# Side-chain edits in a minibinder against a Shewanella thermonuclease family protein

Target sequence: MITGAHAVDSGIITVKKVVSVYDGDTFRAILPNETKDQKIRVRGVDTPEIKGQCSYEKDAALRARDFTKSLLMNAKVIQLSDVGEEKYHRVLAKVTIDGVDLANTLISEGLGRQWKGRRESWCVPVTH

Starting binder sequence: QFENLSEDEIRELIEDIPIRIERLNRLKEQHIDLSPRFRRFIDNMIENLRAELRELERRLAAMQ

Modelled complex:
């Protein structure tokens, strides 16, 4: 059974160099046989945005970014799998850091949420 | 693992590794509620960095 929208690249790509980390679920890296960096979106997780709608989201975004940056910058091996491509050259991939799935780690540590097809608010509603 | 590195590249890595270790230690301090399994994962990253530092220092000494 083929799920065309979820077709999986059969290869595993080992990241050559991490260039920068934008937030908890997005970073830039140089991949094998390429000289230009690629924007990598971590498949399966949503983290707070740096330019979020409230102070809680902005603070949480910085914590998630620092967490992801520390892991990526200090990893022995970073692998991409389940690779897809988004418009404007954004690579969507499962990211494994030294054998540990980044998305699952972010979720289990309370720094991200499972991605379910739409972005959910990170801000507590102001209600009565 | 460090084949084909120049002396200057080795010296740069030796200077960088303690900074990276300190950042990982701070990560553990900032996230005091890390699971024991994940805390061990961070500790393994630190140990790998310390092993790399020892090998780089050995290689630098061999170049002298």
């Amino acid at each position: 059974m083929i799920t065309g929208a979820h077709a999986v690249d059969s290869g595993i790509i080992t990241v050559k160099k991490v260039v920068s980390v934008y937030d908890g679920d997005t970073f830039r890296a140089i991949l094998p046989n390429e000289t230009k960096d690629q924007k990598i979106r971590v498949r399966g997780v949503d983290t707070p945005e740096i330019k979020g709608q409230c102070s809680y989201e902005k603070d949480a975004a910085l914590r998630a970014r620092d967490f992801t940056k520390s892991l990526l910058m200090n990893a022995k091996v970073i692998q991409l799998s389940d690779v897809g491509e988004e418009k404007y050259h954004r690579v969507l991939a499962k990211v494994t850091i030294d054998g540990v799935d980044l998305a699952n780690t972010l979720i289990s540590e309370g720094l991200g949420r499972q991605w379910k097809g739409r972005r959910e608010s990170w801000c507590v509603p102001v209600t009565h | 693992q460090f084949e084909n590195l120049s002396e200057d590249e080795i010296r740069e890595l030796i200077e960088d590794i303690p900074i990276r270790i300190e950042r990982l230690n701070r990560l553990k301090e900032q996230h005091i509620d890390l699971s024991p399994r994940f805390r061990r994962f961070i500790d393994n990253m630190i140990e790998n960095l310390r092993a790399e530092l020892r090998e780089l220092e050995r290689r630098l000494a061999a170049m002298q």

The site on the target, a thermonuclease family protein from Shewanella, ran along a helix bearing Arg63, Asp66, Phe67, Ser70, Leu71, Met73 and Asn74. It also included helical residues Thr105 and Glu109, strand residue Ile97, and loop residues Ala75, Lys76, Asp98, Val100 and Leu111. The starting binder could not be placed on the target with confidence.

Each design was made from, and compared with, the best binder so far, termed the parent. All structures, and all gains, losses and ties, were computed rather than measured.

## 1. L24K/L27F

L24K/L27F appeared to hurt predicted binding. Two leucines in the binder's first helix became a charged lysine and a bulkier phenylalanine. Neither design nor parent had a reliable pose, so contacts could not explain the loss.

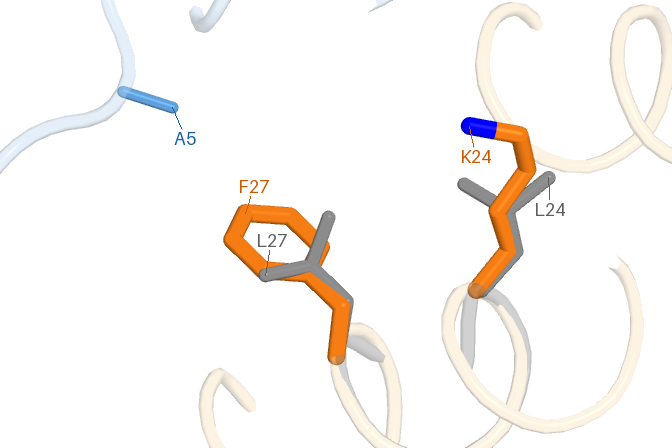
L24K/L27F near target Ala5, with the parent laid onto the new pose; close-ups show old side chains in gray, new ones in orange and target residues in blue. These views use one predicted model apiece and draw its polar contacts as dashes; the text follows the consensus of the predictions, so the two can differ.

## 2. R20K

Once R20K was made, the binder was predicted to grip the target more loosely than the parent did. This first-helix edit kept the positive charge but replaced a guanidinium group with an amine, and the placement remained uncertain.

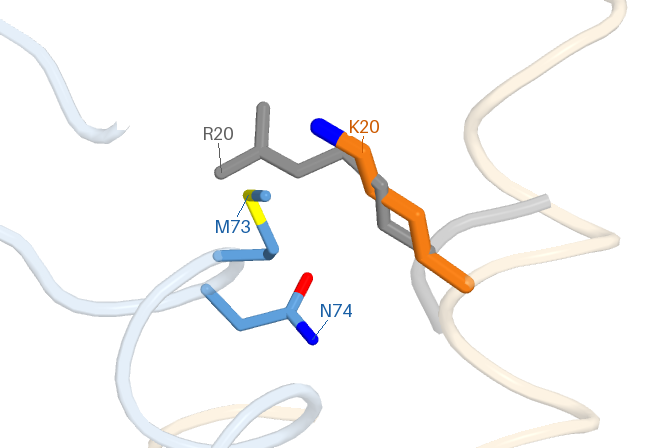
R20K beside target Met73 and Asn74.

## 3. L24H/L34N

With L24H/L34N installed, the design was computed to be an inferior binder. Polar side chains replaced leucines in the first helix and the connecting loop, and no dependable pose emerged.

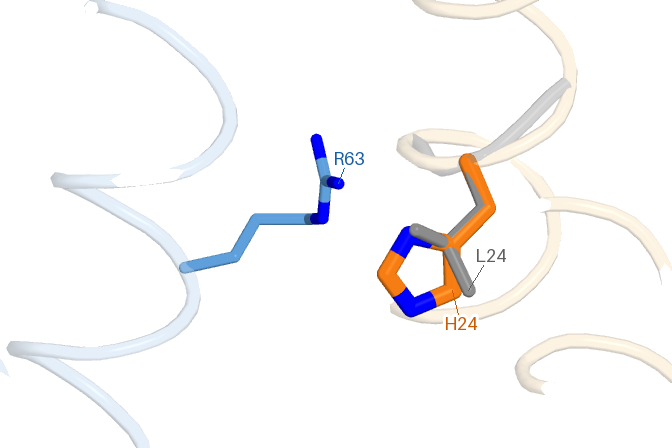
L24H near target Arg63, with the parent laid onto the new pose.

## 4. M45I

Following M45I, the binder was expected to bind more weakly. A flexible methionine in its second helix became a β-branched isoleucine, but the complex was too uncertain to show why this mattered.

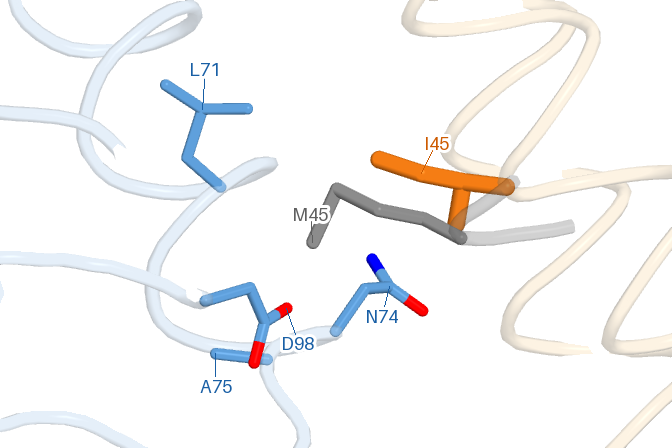
M45I with target Leu71, Asn74, Ala75 and Asp98.

## 5. L27F/F38I/F41N

The modelled interface after L27F/F38I/F41N was plausibly less stable. The binder gained an aromatic ring in its first helix and lost two from its second, without settling on the target.

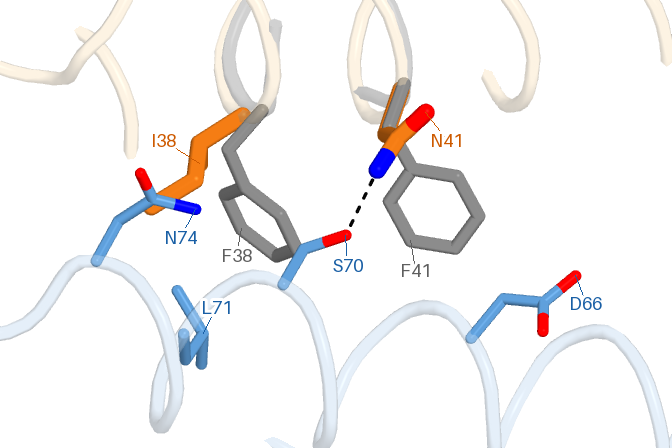
F38I/F41N with target Asp66, Ser70, Leu71 and Asn74, the parent laid onto the new pose.

## 6. L27P/L34F

L27P/L34F seemed to weaken predicted binding. Proline may have disturbed the first helix, although its effect could not be separated from the loop edit, and the pose stayed unresolved. The starting binder remained the parent.

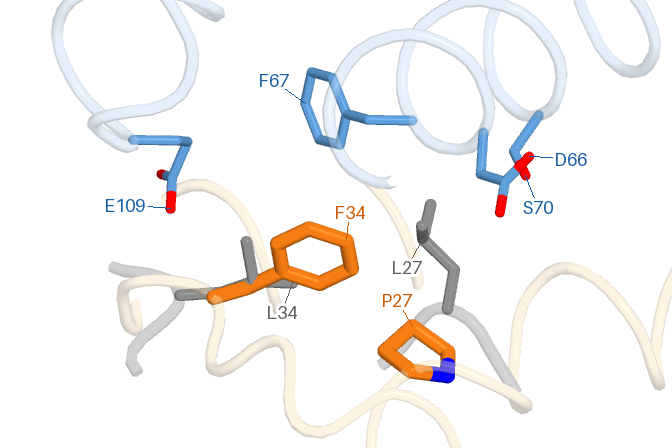
L27P/L34F with target Asp66, Phe67, Ser70 and Glu109.

## 7. R20K/H31F/E52D

Once R20K/H31F/E52D was made, the predicted grip was far tighter, and the binder took up a well-defined pose. Its Lys20, in the first helix, lay against target Asn74, and its loop residue Phe31 nestled against target Arg63, Phe67 and Leu111. In its second helix, Asp52 formed a salt bridge with target Lys76.

Phenylalanine probably suited the nonpolar patch better than the more polar histidine, while the salt bridge may have secured the other end of the site. No edit could be credited individually, and R20K alone had been unfavorable. This design became the parent.

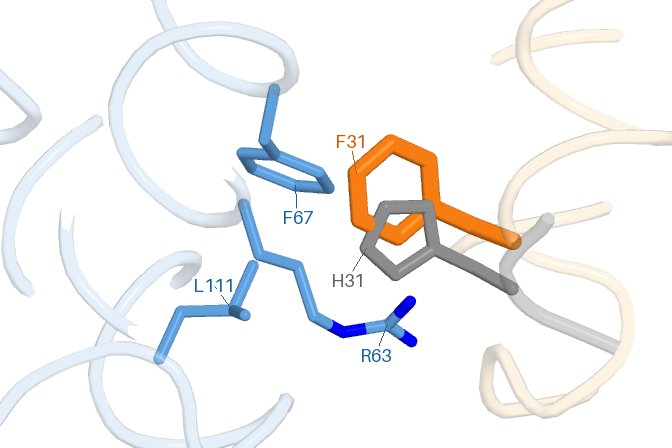
H31F with target Arg63, Phe67 and Leu111.

## 8. F38M

With F38M installed, the design was predicted to be a superior binder. In the second helix, binder Met38 met target Phe67, Leu71, Thr105 and Glu109, just as phenylalanine had, while binder Gln30 lost a hydrogen bond to target Asp66. These contacts did not explain the gain, though a flexible chain may have fitted the surface better than a rigid ring. The edit was carried forward.

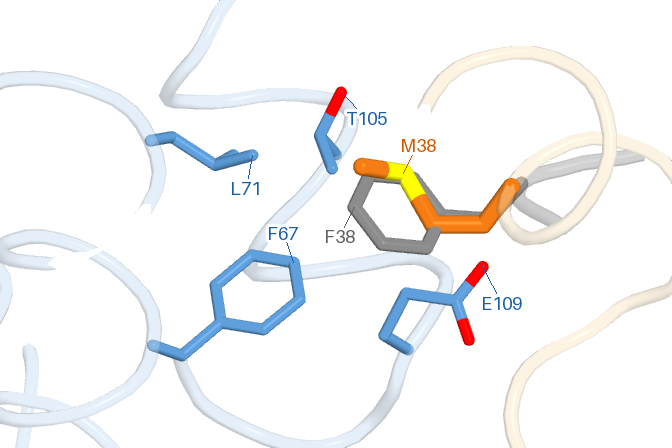
F38M with target Phe67, Leu71, Thr105 and Glu109.

## 9. F31L/R37S

Following F31L/R37S, computed binding was weaker. Binder Leu31 still reached target Arg63, Phe67 and Leu111, and position 37, in the second helix, made no lasting contact before or after. Elsewhere, binder Leu27 shifted from target Ser70 to Asp66, and binder Phe41 gained target Leu71 and Ile97. Binder Met38 and Arg23 parted from target Leu71 and Asn74, respectively. Leucine may have covered the patch less fully than phenylalanine, but R37S could also have contributed.

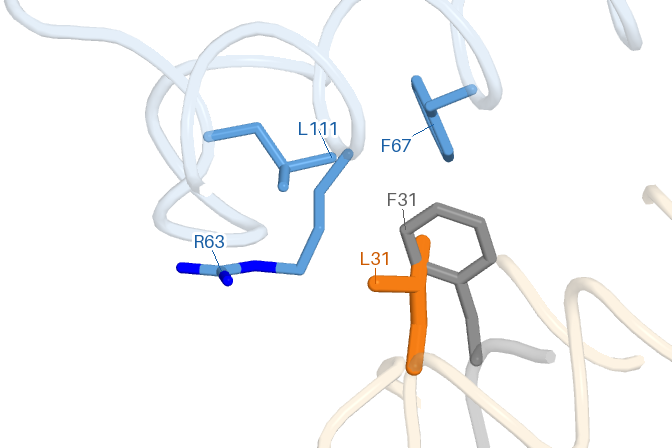
F31L with target Arg63, Phe67 and Leu111.

## 10. K20R/F41H/D52E

The interface after K20R/F41H/D52E was predicted to be far less stable. Where lysine had simply rested against target Asn74, binder Arg20 hydrogen-bonded to it and to the target Met73 backbone. Binder His41, in the second helix, kept phenylalanine's contacts with target Asp98 and Val100, reached Ile97 and hydrogen-bonded to Asp98. Target Asn74 also exchanged binder Arg23 for Met45.

Binder Glu52, however, did not retain the salt bridge to target Lys76. That loss, or a more polar ring beside nonpolar residues, may have outweighed the new hydrogen bonds.

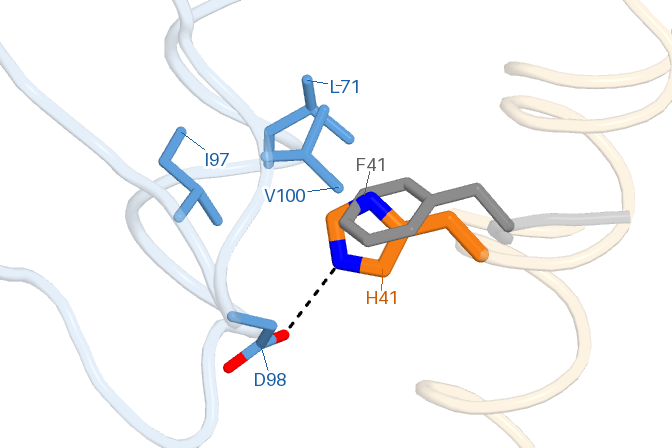
F41H with target Leu71, Ile97, Asp98 and Val100.

## 11. L34W/R37N

L34W/R37N appeared to hurt predicted binding severely, and the pose became unreliable. In the parent, loop residue Leu34 had sat against target Phe67 and Glu109, whereas binder Arg37 had no steady partner. Tryptophan may have been too bulky there, although it was not tested alone.

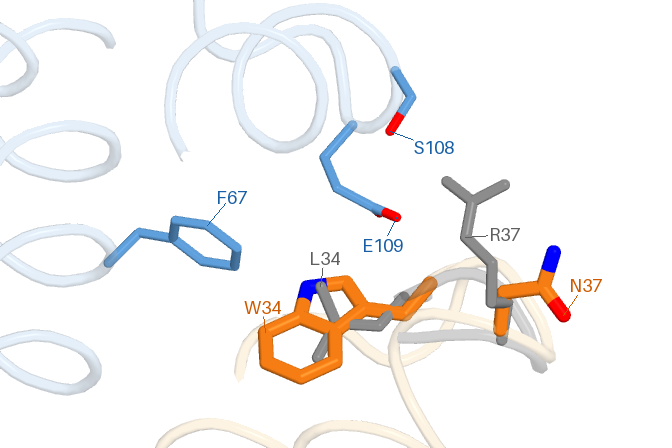
L34W/R37N with target Phe67, Ser108 and Glu109.

## 12. L24Q

Once L24Q was made, the modelled grip was far looser. Binder Gln24 kept leucine's contact with target Asn74 and added a hydrogen bond to Ser70. Binder Phe41 reached target Leu71, and target Asn74 again exchanged binder Arg23 for Met45. The contacts gave no clear reason for so large a loss; a nonpolar residue here may have helped hold the binder's helices together.

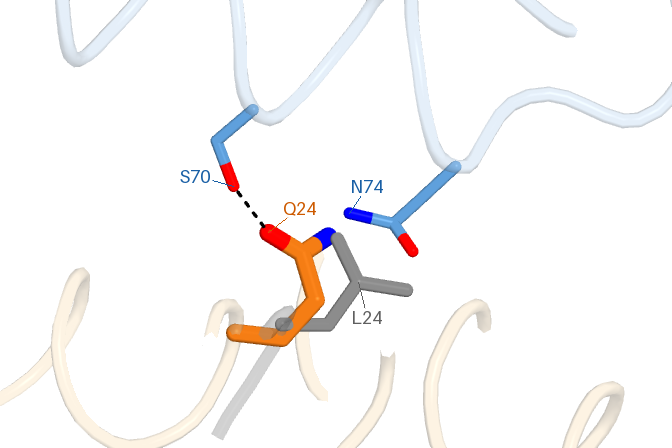
L24Q with target Ser70 and Asn74.

## 13. R23K/I42Y

With R23K/I42Y installed, the design was computed to be a far inferior binder and could no longer be placed confidently. Binder Arg23, in the first helix, had leaned on target Asn74, while binder Ile42, in the second, had no persistent target contact. A large tyrosine may have crowded the binder's core or the interface, but neither edit was isolated.

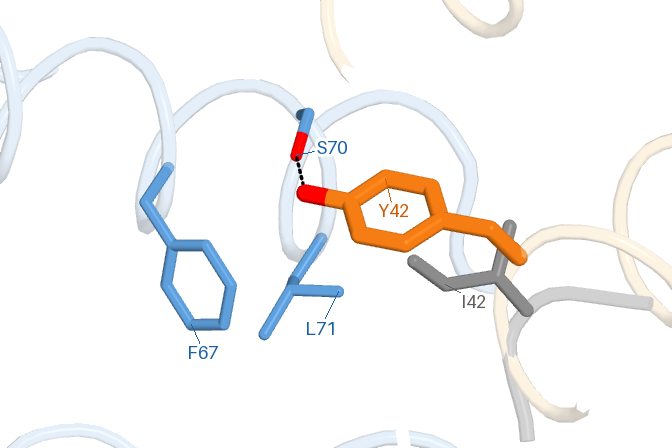
I42Y with target Phe67, Ser70 and Leu71.

## 14. D16E/R23G

Following D16E/R23G, the binder was predicted to bind more strongly. Position 16, in the first helix, had no steady target contact with either acid, and binder Gly23 only grazed target Asn74, where arginine had rested. Meanwhile, binder Lys20 gained a hydrogen bond to the target Met73 backbone, and binder Phe31 reached target Asp66. Removing the long side chain may have let the helix settle more favorably, though D16E could have played a part. Both edits were carried forward.

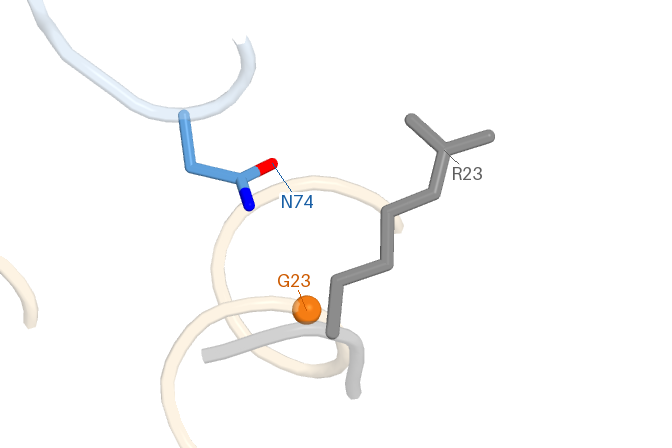
R23G beside target Asn74.

## 15. E22A

The modelled interface after E22A was plausibly as stable as before. Neither side chain at this first-helix position engaged the target consistently. Binder Lys20 gained a hydrogen bond to the target Ala75 backbone without evident benefit, and the parent was retained.

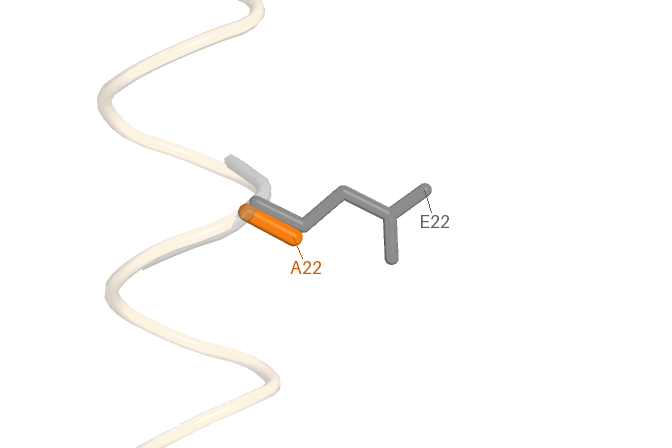
E22A, with no target residue close enough to be drawn.

## 16. L24K

L24K seemed to reduce predicted binding sharply. Binder Leu24 had lain against target Asn74, whereas with lysine the pose was undetermined. As with glutamine, the result suggested that this position needed a nonpolar side chain.

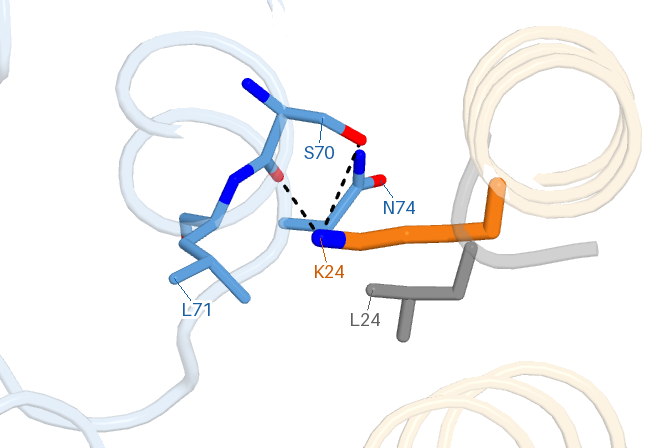
L24K with target Ser70, Leu71 and Asn74.

## 17. E22A/N48T/E57K

Once E22A/N48T/E57K was made, the binder was expected to grip about as tightly as the parent. Its positions 22 and 57 remained without steady partners, and its second-helix Thr48 only brushed target Lys76, as asparagine had. New hydrogen bonds joined binder Gln1 to target Lys76 and binder Lys20 to the target Ala75 backbone, but the edits were not kept.

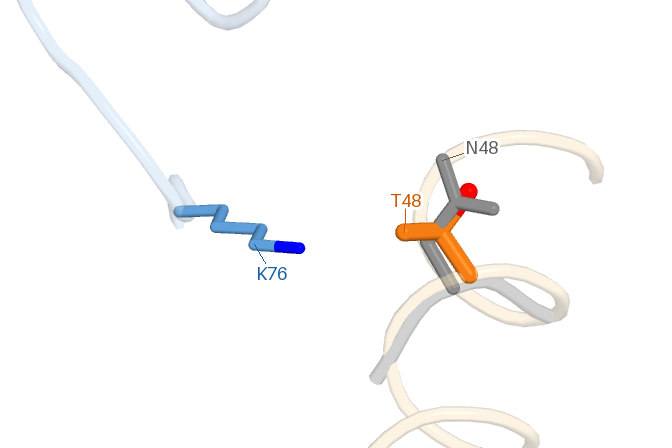
N48T beside target Lys76.

## 18. E15A/I32P

With E15A/I32P installed, the design was predicted to be a roughly equivalent binder. Neither position, in the first helix and loop respectively, held a target contact before or after, which probably explained the tolerance. Binder Lys20 hydrogen-bonded to the target Ala75 backbone, and binder Asp52 added close packing with target Lys76. The parent was retained.

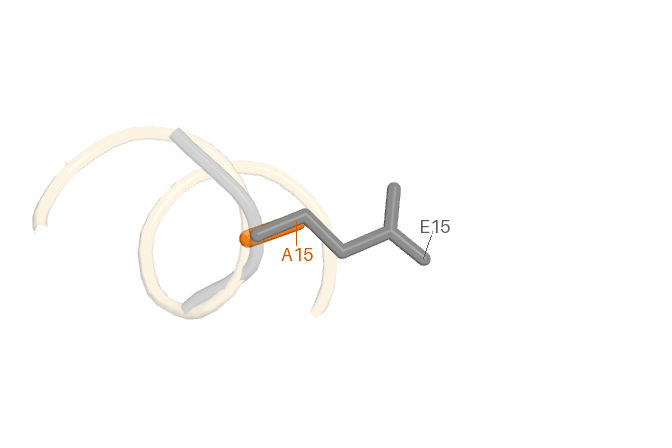
E15A, with no target residue close enough to be drawn.

## The best design and what the target wants

Design 14 was the best overall. It carried D16E/R20K/R23G/H31F/F38M/E52D, had a confidently modelled interface and was predicted to bind far better than the starting binder.

Final binder sequence: QFENLSEDEIRELIEEIPIKIEGLNRLKEQFIDLSPRMRRFIDNMIENLRADLRELERRLAAMQ

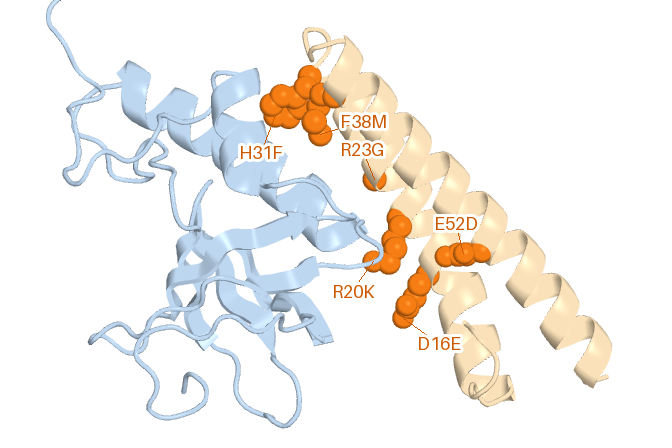
The final complex, with the target in pale blue, the binder in pale orange and side chains that differ from the start as orange spheres.

The predictions favored a nonpolar cluster around target Phe67, made of binder Leu27, an aromatic Phe31, a moderately sized Leu34 and a flexible Met38. Binder Met45 extended this surface over target Leu71 and Ala75, binder Phe41 over target Asp98 and Val100, and binder Leu49 to target Lys76.

Polar contacts completed the favored interface. Binder Asp33 and Asp52 formed salt bridges with target Arg63 and Lys76, respectively, binder Ser35 hydrogen-bonded to target Glu109, and binder Lys20 to the target Met73 backbone. Binder positions 33, 35 and 49 were never varied.

Single edits gave the clearest guidance: the predictions favored methionine over phenylalanine at binder position 38, and leucine over polar or charged residues at 24. Combined edits suggested, less firmly, keeping position 23 small and the shorter acid at 52, while avoiding large aromatics at 34 and 42, polar residues at 41, and proline or phenylalanine at 27. Extra hydrogen bonds did not by themselves ensure stronger predicted binding.